Nanobody mutations against a metagenomic tail assembly chaperone

The nanobody covers a mostly helical surface of its target, a tail assembly chaperone from metagenomes, whose sequence here may be a single domain. Hydrophobic side chains lie among charged ones, and neighbouring strands and loops extend the surface. All structures, and all judgments of whether a mutation strengthens, weakens or maintains binding, come from computation rather than measurement.

Target: MRKIKIEKWKSKVPKYDEGKIVGTEDKDEDLLIAFNVLIANKKPEEMPRGLDKFRTFGRLSKAFEKADETGFLELEEADYKFLKDSIEKDVPASWGMNANIMKAMEEFLDAKAEE

Starting nanobody: QVQLVESGGGLVQAGDSLRLSCAASGLTSSLKRRGWFRQAPGREREFVASILWKKGSTYGTDSVKGRFAISRDNAKNTMYLQMNSLKPEDTAVYYCAADRFIFLIEAGLYWGQGTQVTVSS

Numbering is sequential along each chain, without an antibody scheme. Mutations always belong to the binder, and the starting design is the first lead.

The first candidate carries K32S and F101E. In CDR1, K32 forms a salt bridge with target E65, while F101 in CDR3 rests against target F54 and F57. The pair is predicted to be very harmful, and no reliable pose emerges. Placing a carboxylate against aromatic rings is a plausible cost, though the salt bridge is removed too.

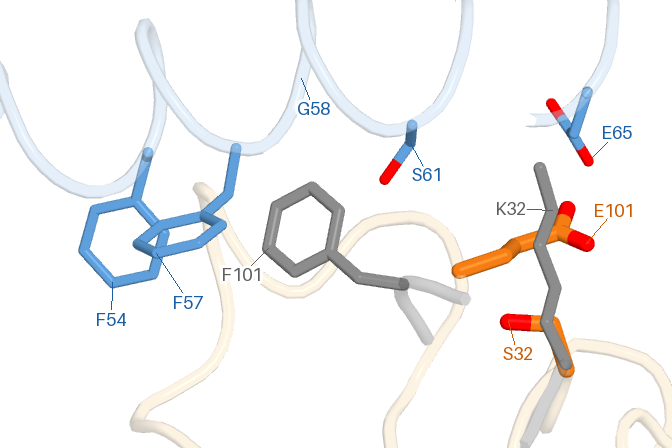
F101E and K32S overlaid on the earlier pose near target F54, F57 and E65, with old side chains gray, new ones orange and target residues blue. In every panel, a dashed line is a polar contact in that particular model; the description keeps to bonds found in a majority of the models.

Next come I102R and E106Q, both in CDR3. I102 lies against target S61, F64 and E65; E106 touches target P44 and pairs with K53. This candidate ranks far better and becomes the current lead. R102 keeps the packing and adds a salt bridge to target D68, probably because arginine combines a long nonpolar stem with a charged tip. Q106 trades its salt bridge for a hydrogen bond to the target's A40 backbone. Either mutation could supply the gain.

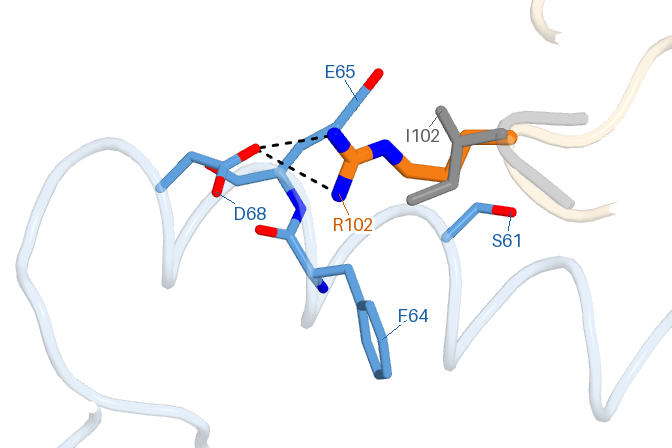
I102R with target S61, F64, E65 and D68.

Y59H and L104Y alter a CDR2 tyrosine seated on target I33, N36 and V37, and a CDR3 leucine that grazes target I39 and A40. The result ranks far worse, without a dependable pose. Histidine may cover the hydrophobic patch poorly, or tyrosine may crowd position 104.

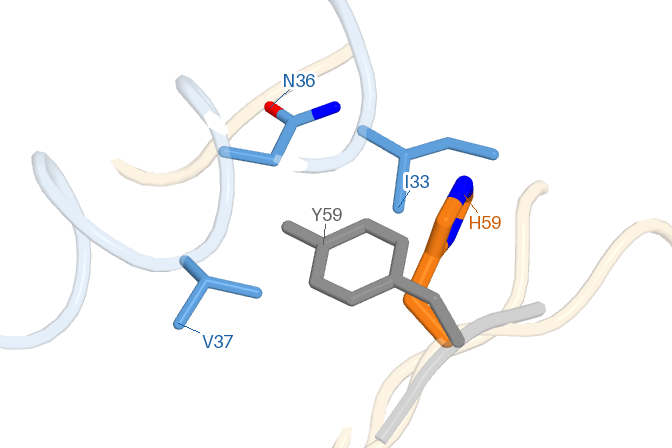
Y59H with target I33, N36 and V37.

K55S removes a CDR2 salt bridge to target D68, and I105R replaces a CDR3 side chain lying on target M47 and F57. Together they are predicted to be harmful. S55 makes no lasting contact. R105 keeps both partners, but its charge may suit this nonpolar spot poorly.

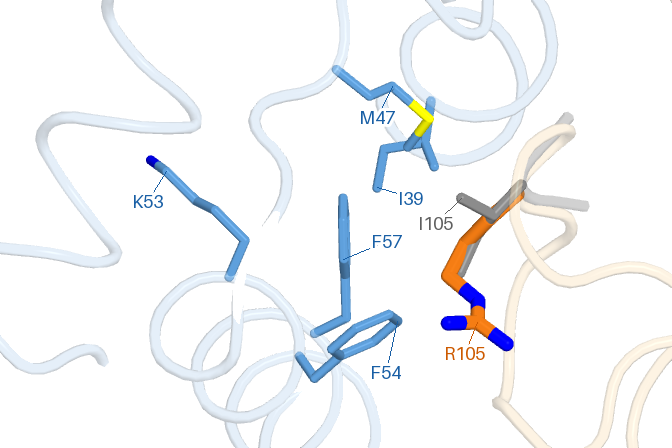
I105R with target M47, K53 and F57.

The next candidate combines F103L, I105L and G108T. F103 spans target N36, I39, F57, L60, S61 and F64, I105 meets target M47 and F57, and G108 brushes target K53. It ranks far worse. With no trustworthy pose, contacts cannot identify the cause.

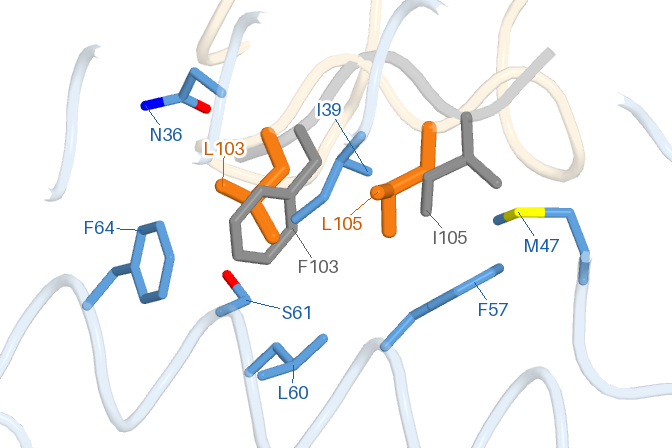
F103L and I105L with target I39, M47, F57, L60 and F64.

R33A, R100Q and A107G follow. R33 only skims target N36, R100 has no stable partner, and A107 touches target P44. The set is predicted to be helpful and becomes the current lead. The G107 backbone hydrogen-bonds to target K53, while A33 and Q100 make no persistent contact. Glycine's flexibility may let the loop settle, though shedding two positive charges could also matter.

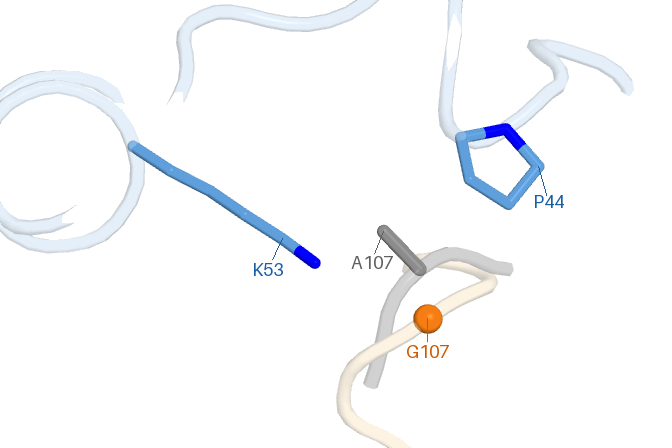
A107G with target P44 and K53.

Y59F, R102K and F103L are tried together. Y59 covers target I33, N36 and V37. R102 now hydrogen-bonds to target N36 and S61, lies on F64 and E65, and pairs with D68, while F103 fills the patch around target I39 and F57. The candidate ranks far worse. F59 loses target V37, K102 loses N36, F64 and D68, and L103 loses F57, so the cost may be spread across positions.

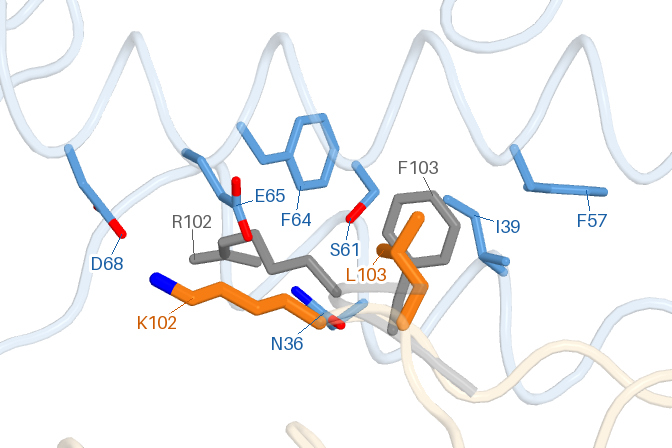
F103L and R102K with target N36, F57, F64 and D68.

K32H and T58Q change the partner of target E65 and a CDR2 residue hydrogen-bonded to target K27. They are predicted to be harmless, with about the same rank, and the current lead stays. Neither new residue holds a steady contact, suggesting that these polar links are dispensable here.

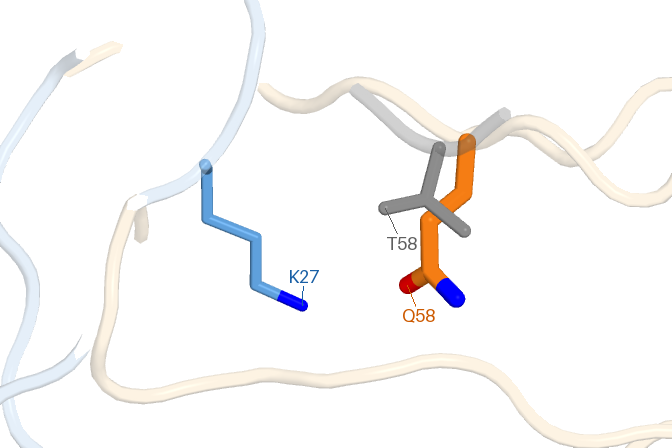
T58Q with target K27.

Y59F and R102K return as a pair, again altering the contacts around target V37 and D68. This candidate ranks worse. F59 keeps all the tyrosine's packing partners, whereas K102 only grazes the target and misses D68. Lysine seems unable to reproduce arginine's network, although the missing tyrosine hydroxyl may contribute.

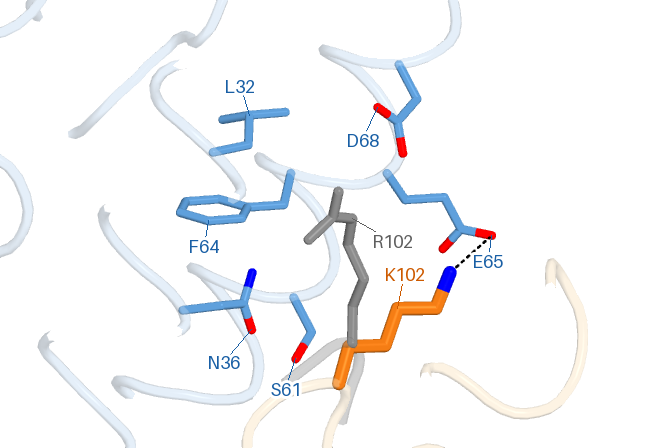
R102K with target N36, S61, E65 and D68.

F101A removes a ring lying on target F54, F57, G58 and S61, and L104H changes the light contact with target I39 and A40. The combination is predicted to be very harmful and yields no credible pose. Alanine probably leaves the aromatic patch uncovered, but histidine's share is unknown.

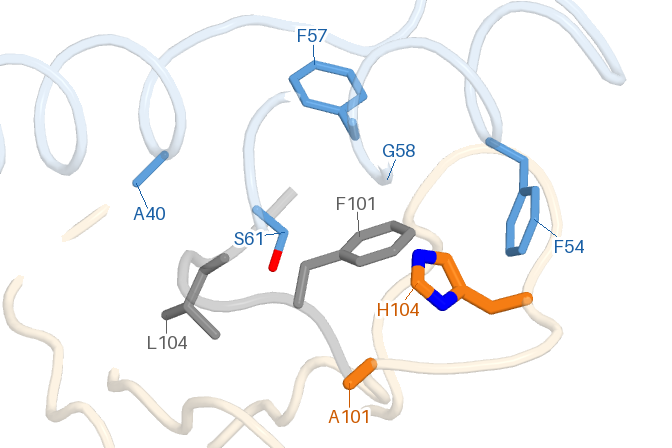
F101A and L104H overlaid on the earlier pose near target A40, F54 and F57.

Another candidate carries Y59R, R102L and G108R, replacing the ring on target I33 and V37, the partner of target D68, and the glycine near target K53. It ranks about level with the current lead, which is retained. R59 packs against target I33, V37 and W95 and forms a salt bridge with E29. L102 meets target L32, S61 and E65, with backbone hydrogen bonds to N36 and S61, and R108 brushes target F54. These contacts may offset the lost bridge to D68.

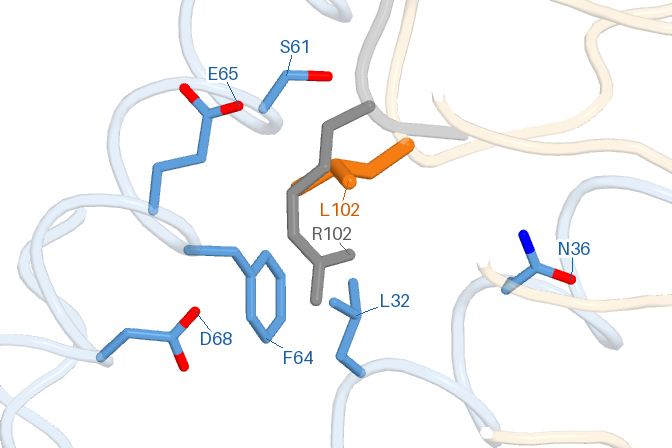
R102L with target L32, N36, S61 and D68.

K55E, F103Y and I105L alter residues touching, respectively, target D68, the patch from I39 to F64, and M47 and F57. The predicted effect is very harmful. E55 and L105 have no steady partners. Y103 hydrogen-bonds to target D68 but leaves I39, F57 and L60, suggesting that its hydroxyl draws the ring out of the hydrophobic site.

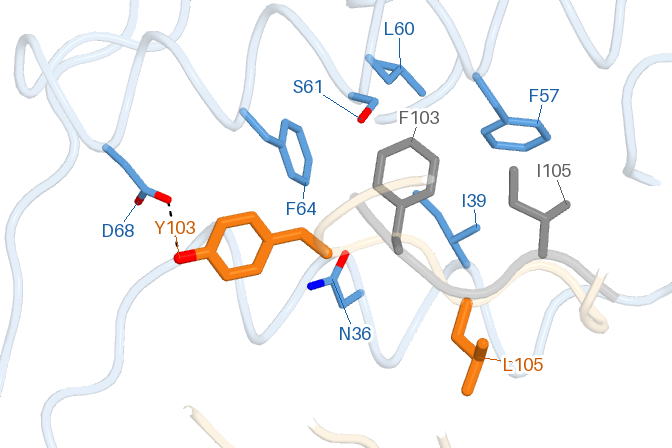
F103Y and I105L with target I39, F57, F64 and D68.

Q100L changes a residue with no regular contact, and L104D one that skims target I39 and A40. The candidate ranks far worse and has no reliable pose. A charge near nonpolar surface may be costly, or the loop's shape may change.

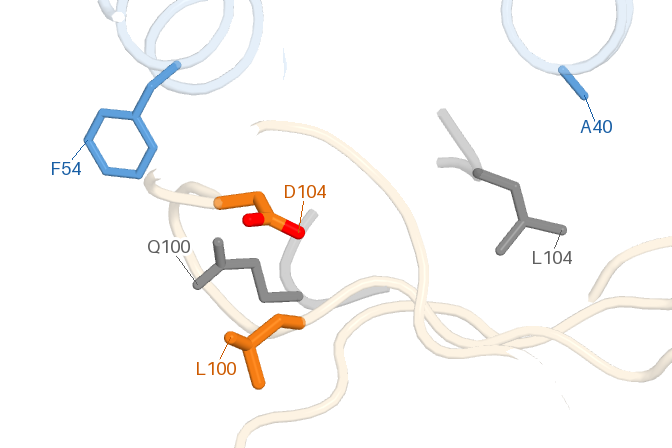
L104D and Q100L overlaid on the earlier pose near target A40 and F54.

F103L is now paired with I105T. F103 contacts target I39, F57, L60, S61 and F64, and I105 contacts target M47 and F57. The pair ranks better and becomes the current lead. L103 keeps only I39 and F57, T105 keeps both partners, and the R102 backbone gains a hydrogen bond to target N36. Smaller side chains may let the loop reseat. Since F103L also appears in two much poorer candidates, its value probably depends on the accompanying mutations.

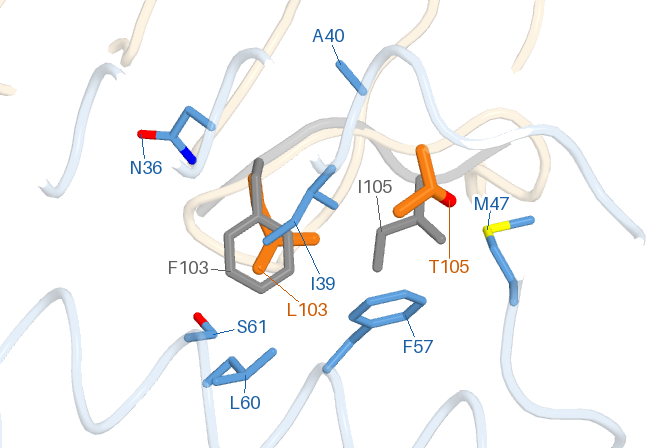
F103L and I105T with target I39, M47 and F57.

Y59L and L103M replace the residues on target I33, N36 and V37 and on target I39 and F57. They are predicted to be harmful. M103 additionally reaches target L60, S61 and F64, but L59 loses V37 and the R102 backbone loses its bond to N36. Wider contact at 103 apparently does not compensate.

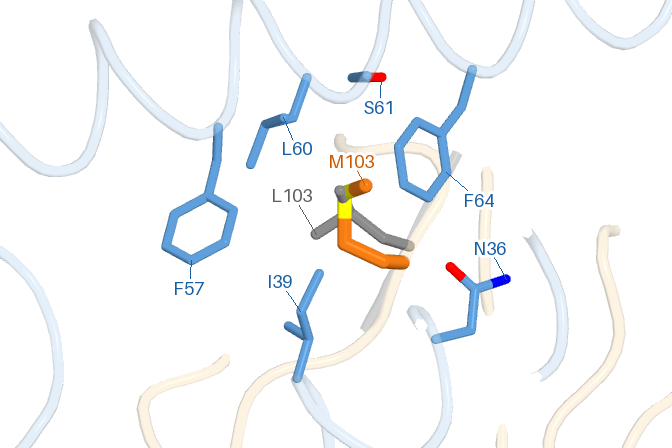
L103M with target I39, F57, L60 and F64.

K55R and R102N change a lysine now only marginally touching target D68 and the arginine linking target N36, S61, F64, E65 and D68. This ranks far worse. R55 pairs with D68 but sits near the like charge of target K8, and N102 retains only S61. Asparagine is probably too short and polar to cover this site.

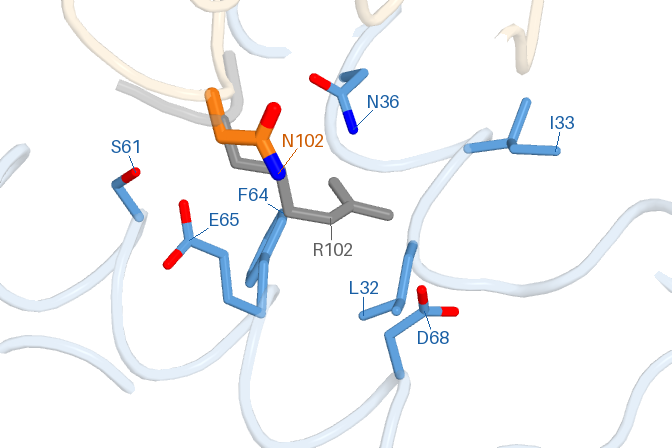
R102N with target N36, S61, F64 and D68.

K32Y, L103S and T105R replace the partner of target E65 and the residues covering target I39, M47 and F57. The trio is predicted to be very harmful, leaving no dependable pose. Serine and arginine may both be poor matches for that hydrophobic surface.

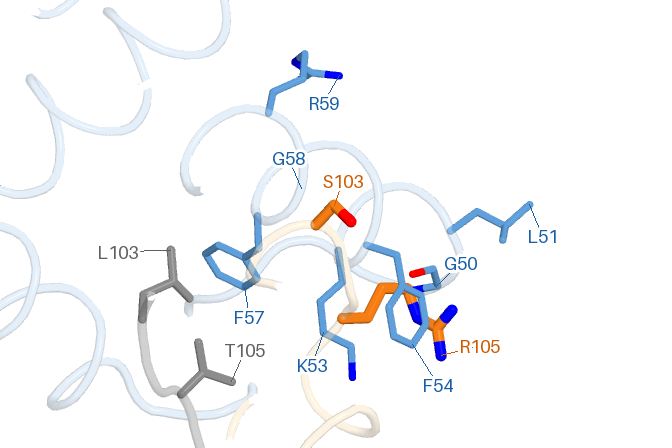
T105R and L103S overlaid on the earlier pose near target K53, F54 and F57.

K32R, T58Q and F101H alter contacts with target E65, with K27, and with F57, G58 and S61. The candidate ranks far worse, with no credible pose. T58Q was tolerated earlier alongside another change at 32, so the more polar ring at 101 is the likeliest cause.

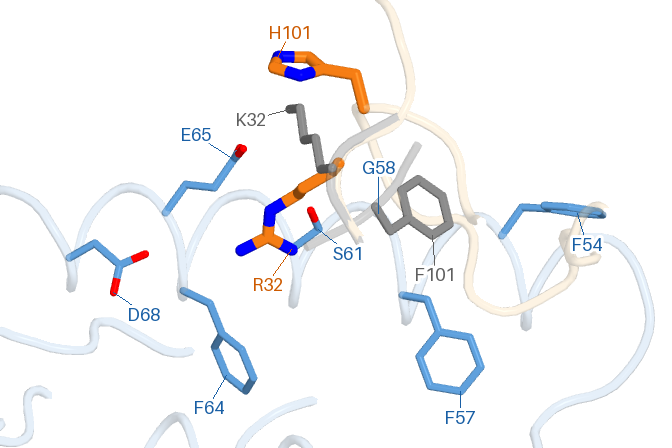
F101H and K32R overlaid on the earlier pose near target F57, S61 and E65.

The best design overall is the lead formed by F103L and I105T, which also carries R33A, R100Q, I102R, E106Q and A107G. It ranks far better than the start, and its interface is predicted with confidence.

Final nanobody: QVQLVESGGGLVQAGDSLRLSCAASGLTSSLKARGWFRQAPGREREFVASILWKKGSTYGTDSVKGRFAISRDNAKNTMYLQMNSLKPEDTAVYYCAADQFRLLTQGGLYWGQGTQVTVSS

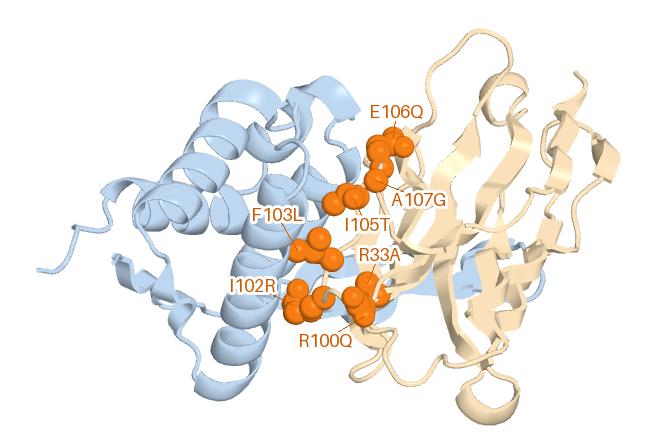
The final complex, with the target pale blue, the binder pale orange and side chains that differ from the start as orange spheres.

The predictions favor a CDR3 that covers the hydrophobic surface around target F57, using phenylalanine at 101 and leucine at 103 paired with threonine at 105. At 102 they favor arginine, which spans target N36 to D68, though leucine is tolerated in one combination. They favor tyrosine at 59 over target I33 and V37, with arginine an alternative in that same combination. Binder framework residues F47, D62, K65 and N84 extend the modelled interface but were never varied, while the polar contacts of 32 and 58 appear more expendable.

The predictions disfavor small or polar replacements at 101, lysine or asparagine at 102, serine or tyrosine at 103, tyrosine, histidine or aspartate in place of L104, and leucine or arginine at 105. Each was tested only alongside other mutations, so these preferences remain inferences.